Ser41 was the most distinctive residue of this site: in carrier proteins, the serine of this motif receives the phosphopantetheine arm that holds the cargo. Around it the target offered His40, apolar side chains such as Val42, Leu45, Val61 and Phe65, and polar or charged ones such as Gln46 and Arg62. The target was a carrier domain-containing protein from Pseudonocardiaceae, and the binder was a nanobody, numbered sequentially along its chain. Every structure and every change in binding described here was computed by a model that scored predicted interfaces; none was measured.

Target sequence: MTETGTNSGADVGETVTLIWREVLAVPVDENSDFFESGGHSVAVLQIINRIQECYGTELSVRDVFENSVLGDFIGVVRTRVNG

Starting nanobody, the first working design: QVQLQESGGGLVQPGGSLRLSCAASGSISSILVVGWYRQAPGKQRELVAAIEVGGSTFYADSVKGRFTISRDNAKNTVYLQMNSLKPEDTAVYYCTALDLPTLQLYWGQGTQVTVSS

Folding the sequences together gives this model.
């Protein structure tokens, strides 16, 4: 079993940003919009899956669609991880 | 509401093939993407393959070149063709579907795949 690192809430922003970069295959920063960066429904599944793998937290597709700017999405993830 | 039924699992020897089916019923007109996940005992669930309404696909690195996801829109069914199976592919395989209006992932009950010599 290959270990996937478990990040604390303090590193959530870096981990989520890396996930978006890997899934979307483009550079992103906190001001990047999911849809303008090429996001689509397969990418949504990949992002939710990766976050569940990292933190054990279940996000919905709605969390992605309603928080499509990376900085806002990071905030949602932090809340779910720390909540 | 979407209902998903998986089929096609079973016992197969290494190097063998299986074809999983995921049939969708209910309120299916707005399904955007169908995905296959798997979970082996003691391991995290992983996304294996997905196909969206526009035809784009995803495959996990561990299955690229061996698994093919496809869709039959007339039957509202998605298939996962699994070739060159390895013991590491042993898991319960789950079908999921993303519904646009609700933005929810719907899950099937799972089908067991066992690859053993």
């Amino acid at each position: 079993m290959t270990e996937t690192g478990t990040n604390s809430g303090a590193d959530v922003g870096e981990t989520v940003t890396l996930i978006w970069r890997e899934v979307l295959a483009v550079p992103v920063d906190e001001n990047s919009d999911f849809f303008e960066s090429g996001g689509h429904s397969v990418a949504v599944l990949q992002i939710i899956n990766r976050i569940q793998e990292c933190y054990g937290t279940e996000l919905s597709v709605r969390d992605v669609f309603e928080n499509s700017v990376l900085g806002d999405f990071i905030g949602v993830v932090r809340t779910r991880v720390n909540g | 509401q979407v209902q998903l039924q998986e089929s096609g699992g079973g016992l197969v020897q290494p190097g063998g093939s299986l074809r999983l089916s995921c049939a969708a019923s209910g309120s299916i007109s707005s399904i955007l993407v169908v995905g296959w996940y798997r979970q082996a005992p003691g391991k995290q669930r992983e996304l294996v393959a997905a196909i969206e309404v526009g035809g784009s696909t995803f495959y996990a690195d561990s299955v690229k070149g061996r698994f093919t996801i496809s869709r039959d829109n007339a039957k509202n069914t998605v298939y996962l063709q699994m070739n060159s199976l390895k013991p590491e592919d042993t898991a319960v395989y789950y079908c999921t579907a993303l519904d646009l209006p609700t933005l929810q992932l719907y899950w099937g009950q799972g089908t067991q795949v066992t690859v053993s010599s």

The first variant was p.Glu52Asn/p.Leu105Ile, one swap in CDR2 and one in CDR3. The model could not place the starting nanobody confidently, so neither old residue had a dependable contact to compare. Predicted affinity was essentially unchanged, and the working design stayed as it was. The new residues could not be placed with confidence either, so the contacts gave no reason for the result.

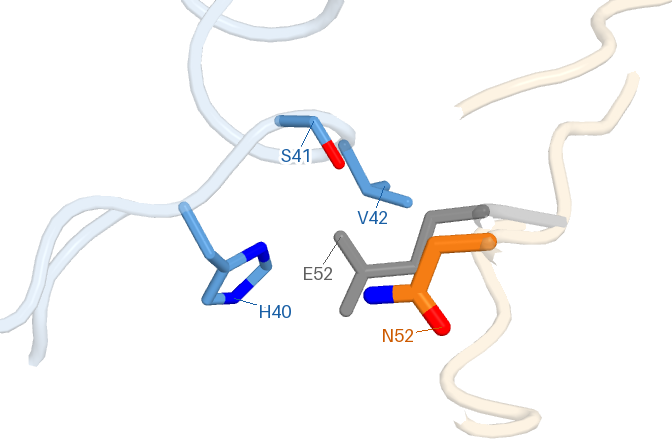
Close-up of p.Glu52Asn, with the old side chain in gray, the new one in orange, and the target's His40, Ser41 and Val42 in blue. These views use one predicted model apiece and draw its polar contacts as dashes; the text goes by what most predictions agree on, which may be fewer bonds.

Next came p.Phe58Tyr, also in CDR2, where the phenylalanine again had no reliable placement. By the score the variant was level with the working design, which was kept. Tyr58 was now modelled against the target's Gln46. Tyrosine keeps the aromatic ring and adds a hydroxyl, a modest change that may explain the modest effect.

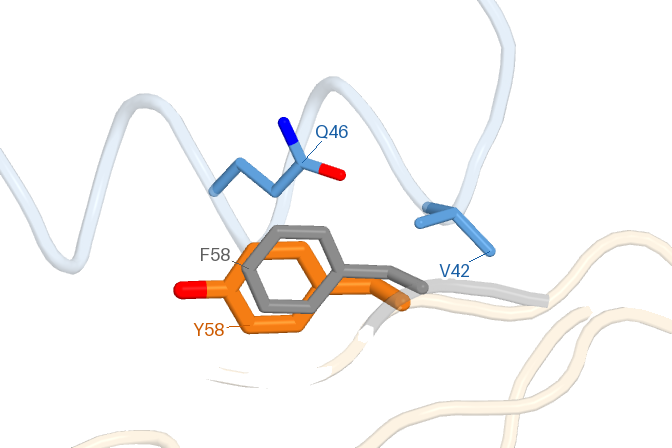
Close-up of p.Phe58Tyr beside the target's Val42 and Gln46.

The variant p.Val33Tyr/p.Leu98Ala enlarged a CDR1 side chain and shortened a CDR3 one. Neither original residue had a trustworthy contact. The pair was expected to reduce affinity, and it was dropped. Its own placement was uncertain too, so the loss could not be assigned to either swap.

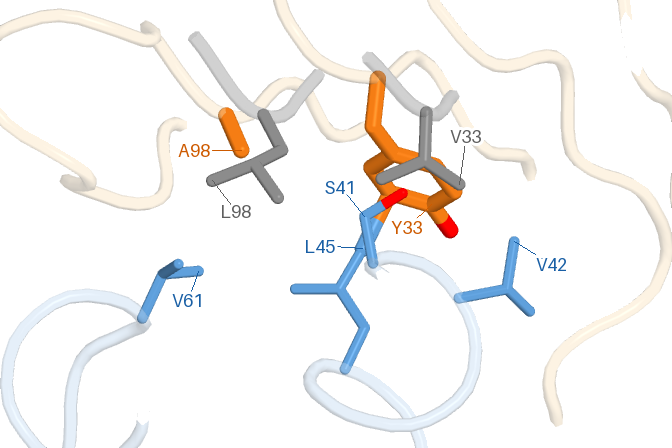
Close-up of p.Val33Tyr/p.Leu98Ala with the target's Ser41, Val42, Leu45 and Val61.

p.Leu98Met changed the same CDR3 position alone, still from a leucine without a confident placement. Predicted affinity rose, and Met98 entered the working design. The methionine was modelled against the target's Ser41, Val44, Leu45 and Val61. A long, flexible, apolar side chain probably suited this largely greasy patch.

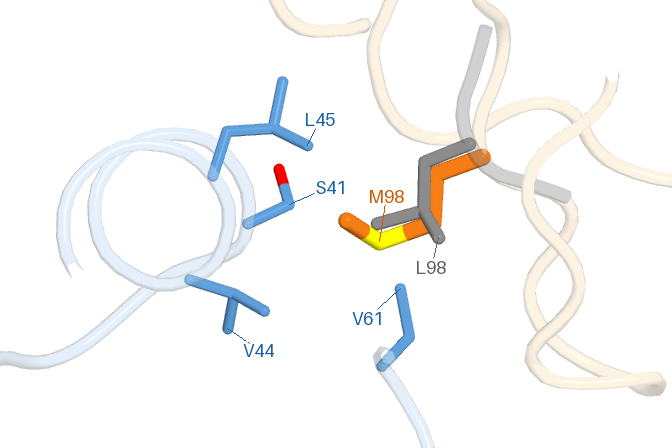
Close-up of p.Leu98Met with the target's Ser41, Val44, Leu45 and Val61.

With the interface now readable, p.Val33Glu/p.Gly35Leu altered CDR1 twice. Val33 had rested against the target's Ser41 and Leu45, while Gly35 only grazed Leu45. Predicted binding was much weaker, and the working design was left alone. The variant had no reliable placement. A negative charge at 33 was likely unwelcome near Leu45, but the bulk added at 35 may have contributed as well.

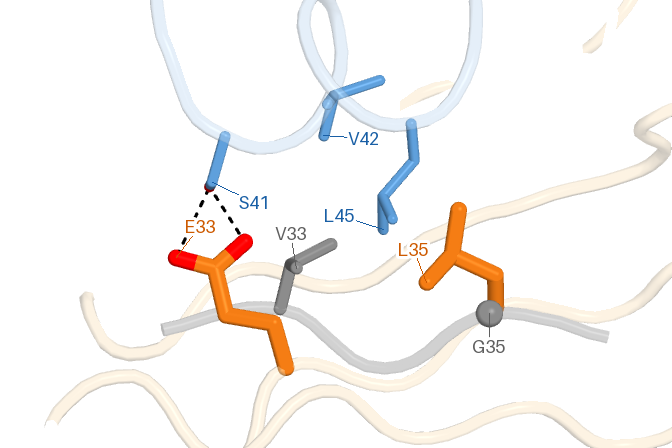
Close-up of p.Val33Glu/p.Gly35Leu with the target's Ser41, Val42 and Leu45.

p.Leu100Met tested CDR3 at a leucine that made only slight contact with the target's Phe65. The swap was neither superior nor inferior by the score, and it was not adopted. Met100 did settle against Phe65, and the binder's Glu52 gained a hydrogen bond to His40. These extra modelled contacts brought no predicted benefit, a useful warning against simply counting them.

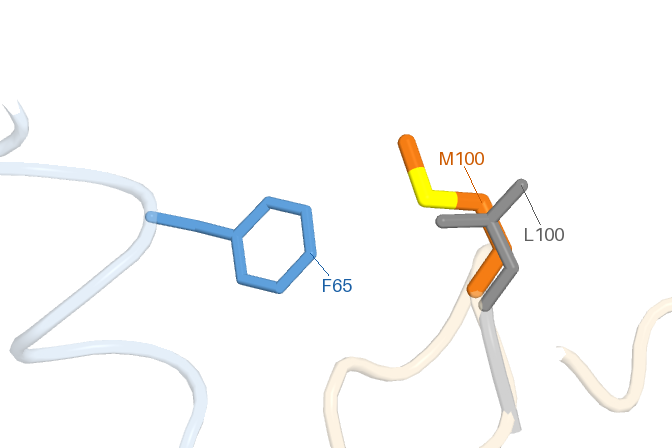
Close-up of p.Leu100Met beside the target's Phe65.

p.Glu52Leu returned to CDR2. In the working design, Glu52 hydrogen-bonded to the target's Ser41 and lay against Val42. The swap was expected to hurt badly, and glutamate was retained. Leu52 had no dependable placement. Leucine cannot hydrogen-bond through its side chain, so losing the polar link to Ser41 was a plausible cause.

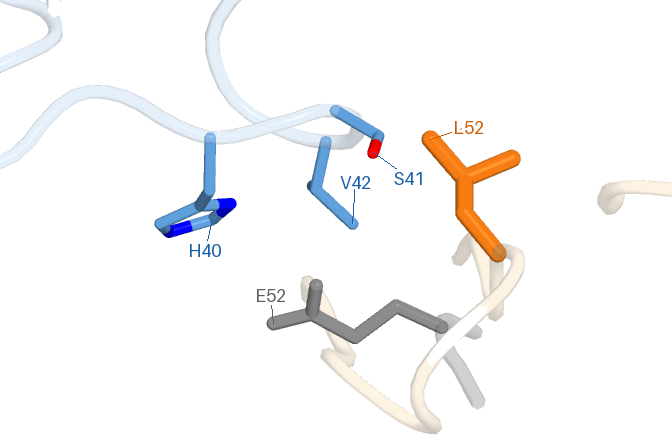
Close-up of p.Glu52Leu with the target's His40, Ser41 and Val42.

In p.Met98Leu/p.Thr102Asp, both swaps fell in CDR3. Met98 covered the target's Ser41, Val44, Leu45 and Val61, and Thr102 hydrogen-bonded to Arg62 through its own backbone. The variant was inferior by the score and was set aside; neither new residue was placed confidently. Since p.Leu98Met alone had been favorable, reversing it probably accounted for some of the loss. The effect of Asp102 remained unseparated.

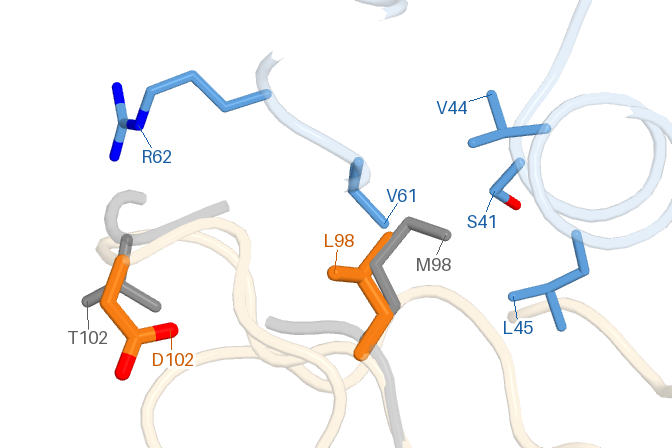
Close-up of p.Met98Leu/p.Thr102Asp with the target's Ser41, Val44, Leu45, Val61 and Arg62.

p.Phe58Arg replaced an aromatic CDR2 residue that leaned on the target's Val42 and Gln46. Predicted affinity fell, and Phe58 was kept. The arginine had no trustworthy placement. A charged side chain was probably a poor substitute for an apolar ring beside Val42.

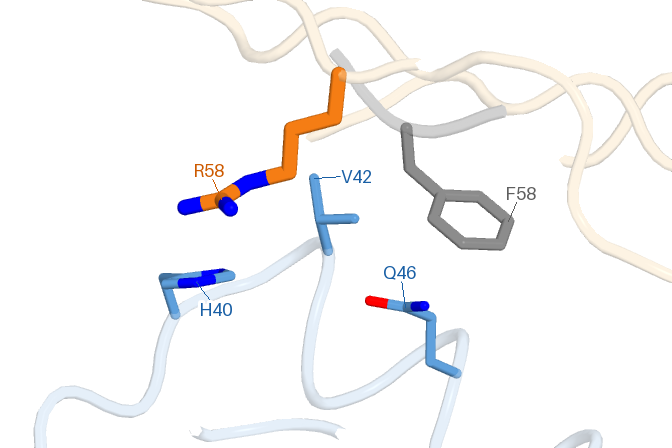
Close-up of p.Phe58Arg with the target's His40, Val42 and Gln46.

p.Leu103Tyr addressed a CDR3 leucine nestled among the target's Val61, Arg62 and Phe65. Predicted binding was far weaker, so the leucine stayed. The model offered no confident position for Tyr103. The larger, more polar side chain may not have fitted where leucine had.

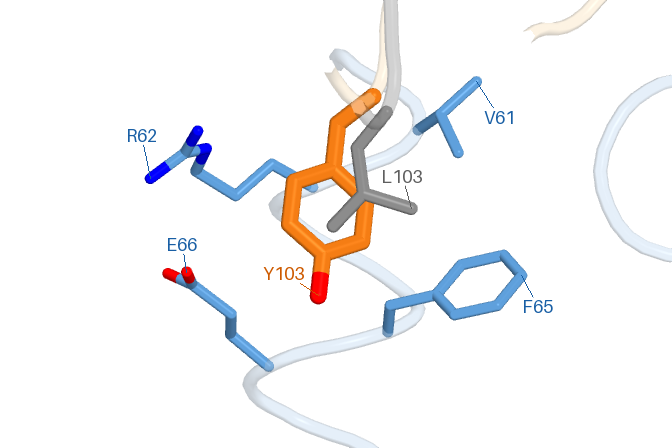
Close-up of p.Leu103Tyr with the target's Val61, Arg62, Phe65 and Glu66.

Beside it in CDR3, p.Gln104Glu swapped a neutral side chain for a negative one at a position without a lasting contact to the target. The variant was expected to enhance affinity, and Glu104 was carried forward. It, too, made no lasting contact. The binder's Glu52 gained a hydrogen bond to the target's His40, but that bond had also appeared with p.Leu100Met without any predicted gain. The contacts therefore did not explain the improvement.

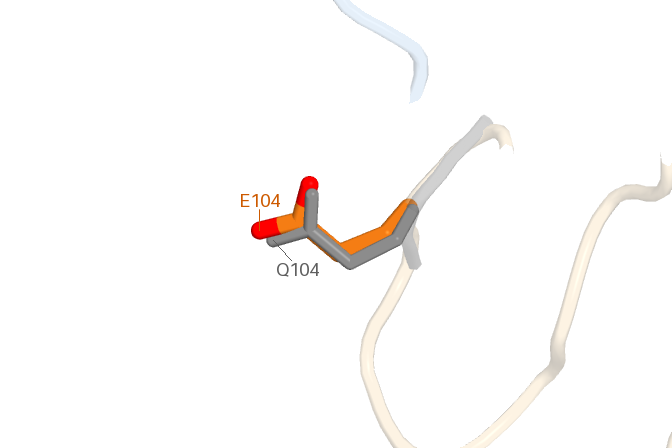
Close-up of p.Gln104Glu, with no target residue near enough to be drawn.

p.Val33Thr/p.Glu52Tyr joined a CDR1 swap to a CDR2 swap. Val33 lay against the target's Ser41, Val42 and Leu45; Glu52 hydrogen-bonded to His40 and Ser41 and also touched His40 and Val42. The pair was expected to reduce affinity sharply, and it was rejected. Thr33 kept its neighbors and added a hydrogen bond to Ser41, whereas Tyr52 merely skimmed Ser41 and Val42. The binder's Ala50 gained contact with Val42 as Phe58 lost it. Glu52's missing hydrogen bonds were a likely factor, though threonine's share was not isolated.

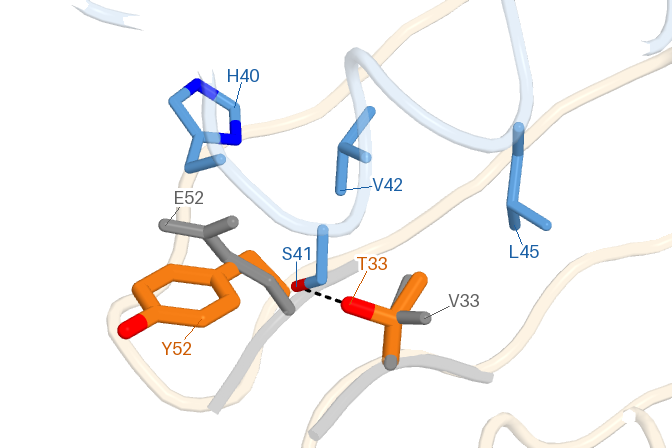
Close-up of p.Val33Thr/p.Glu52Tyr with the target's His40, Ser41, Val42 and Leu45.

p.Leu100Gly removed a whole side chain from CDR3, at a position that by then had no stable contact with the target. Predicted affinity rose, and Gly100 joined the working design. Glycine had no stable contact either. It can make a loop more flexible, but nothing in the modelled contacts showed that this was the reason.

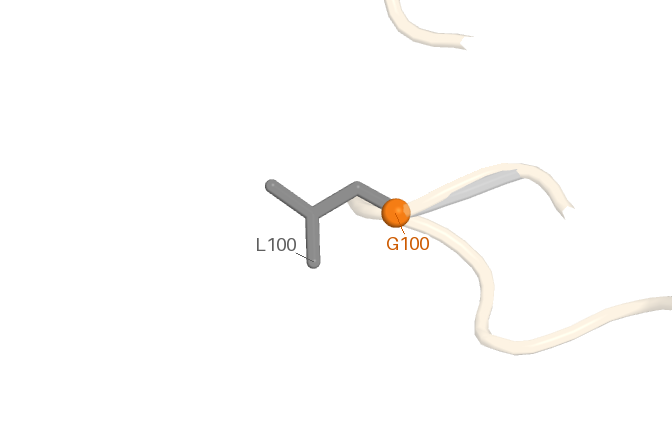
Close-up of p.Leu100Gly, with no target residue near enough to be drawn.

Two CDR2 swaps made up p.Glu52Tyr/p.Phe58Asn. Glu52 still hydrogen-bonded to the target's His40 and Ser41 and touched His40 and Val42, while Phe58 covered Val42 and Gln46. The variant was far inferior by the score, and it was discarded without a reliable placement. It put an aromatic residue where a polar one had bonded, and a small polar residue where a ring had sat. Either change could have been harmful.

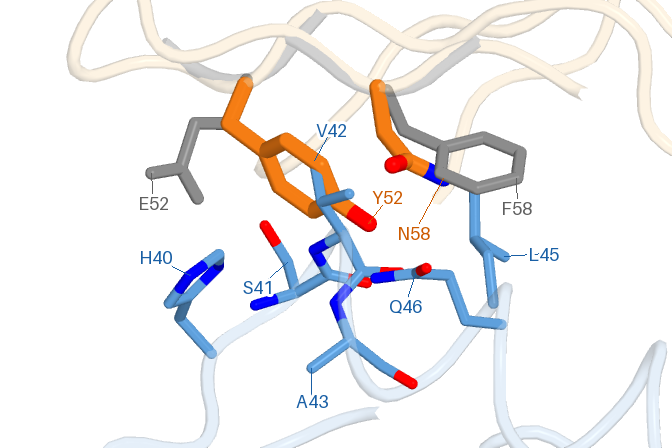
Close-up of p.Glu52Tyr/p.Phe58Asn, laid onto the earlier design's pose, with the target's His40, Ser41, Val42, Ala43, Leu45 and Gln46.

p.Val33Ala/p.Phe58Tyr trimmed a CDR1 side chain that met the target's Ser41, Val42 and Leu45, and changed a CDR2 ring resting on Val42 and Gln46. The pair was expected to help, and both swaps were kept. Ala33 touched only Ser41, while Tyr58 held both of its neighbors. The binder's Ala50 reached Val42, Leu32 lost Ser41, and Glu52's side chain now bonded to the backbone of Ser41 rather than its side chain. The smaller residue at 33 may have let the surroundings readjust, but the two swaps were not tested apart here.

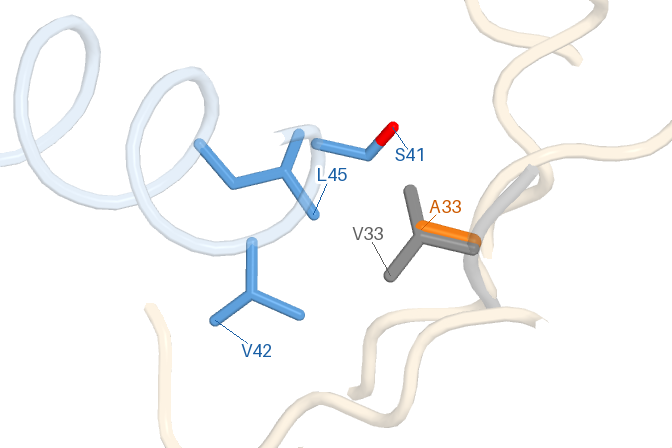
Close-up of p.Val33Ala with the target's Ser41, Val42 and Leu45.

p.Glu52Asn/p.Ser56Asn placed two asparagines in CDR2. Glu52 had hydrogen-bonded to His40 and to the backbone of Ser41 while touching His40 and Val42; Ser56 had only brushed Val42. The variant was superior by the score and became the working design. Asn52 hydrogen-bonded to Ser41 and touched Val42, and Asn56 settled against His40 and Val42. Leu32 formed a backbone hydrogen bond to Ser41, though Tyr58 lost Val42. Asparagine is polar but uncharged, and its larger side chain at 56 plausibly helped extend contact. The credit remained shared.

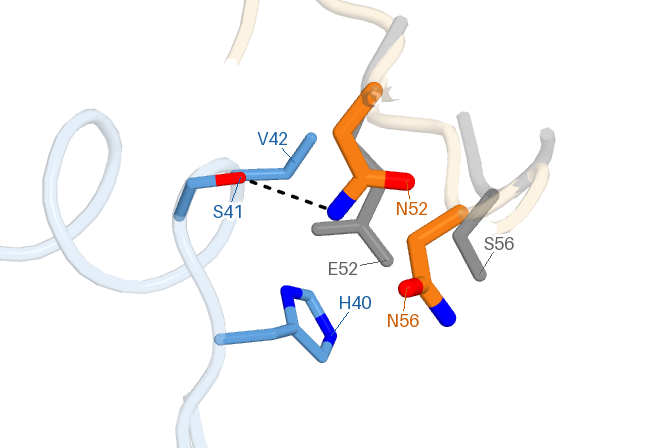
Close-up of p.Glu52Asn/p.Ser56Asn with the target's His40, Ser41 and Val42.

p.Ala33Asn put asparagine in CDR1 instead, replacing the small alanine that touched the target's Ser41. Predicted binding was much weaker, and Ala33 was retained. The variant had no dependable placement. A bulkier, polar side chain was probably ill suited to this position.

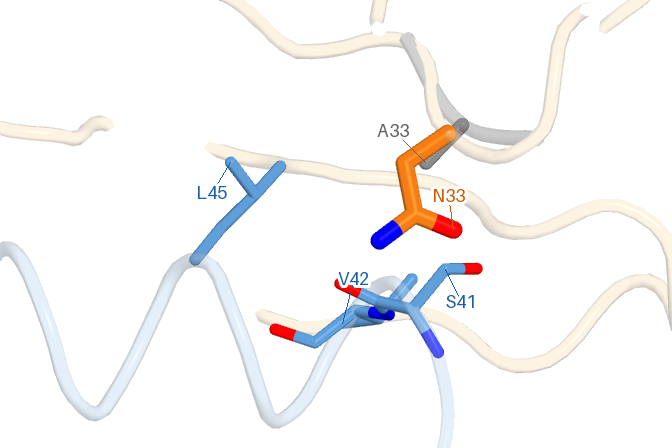
Close-up of p.Ala33Asn, laid onto the earlier design's pose, with the target's Ser41, Val42 and Leu45.

The overall best was therefore the design carrying Ala33, Asn52, Asn56, Tyr58, Met98, Gly100 and Glu104. It was predicted to bind far more strongly than the starting nanobody, through an interface the model placed with confidence.

Best design: QVQLQESGGGLVQPGGSLRLSCAASGSISSILAVGWYRQAPGKQRELVAAINVGGNTYYADSVKGRFTISRDNAKNTVYLQMNSLKPEDTAVYYCTAMDGPTLELYWGQGTQVTVSS

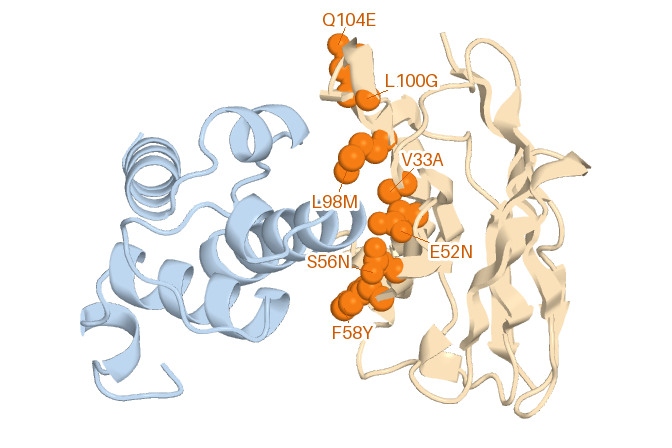
The whole complex, with the target in pale blue, the binder in pale orange, and the side chains that differ from the start as orange spheres.

Taken together, the predictions favored a binder with an apolar CDR3 and a compact, polar CDR2. At 98, methionine was preferred to leucine for covering Leu45 and Val61; at 103, leucine was preferred to tyrosine beside Val61 and Phe65. Leu105 also met Leu45 and Val61, while Thr102 held Arg62 through its backbone. Position 52 called for a side chain able to hydrogen-bond around Ser41: glutamate and asparagine served, leucine did not, and tyrosine failed in both pairs that included it. Position 58 favored an aromatic ring over arginine, and probably over asparagine. Position 33 seemed to want a small, apolar residue, and asparagine there was clearly unfavorable. Asn56 looked useful but was never tested alone. In the framework, Arg45 formed a salt bridge with Glu58, and Leu47 covered Leu45, Gln46 and Asn49, so both merited keeping. Gly100 and Glu104 were favored without a contact to explain them, which made them sound choices by prediction but weak grounds for a general rule.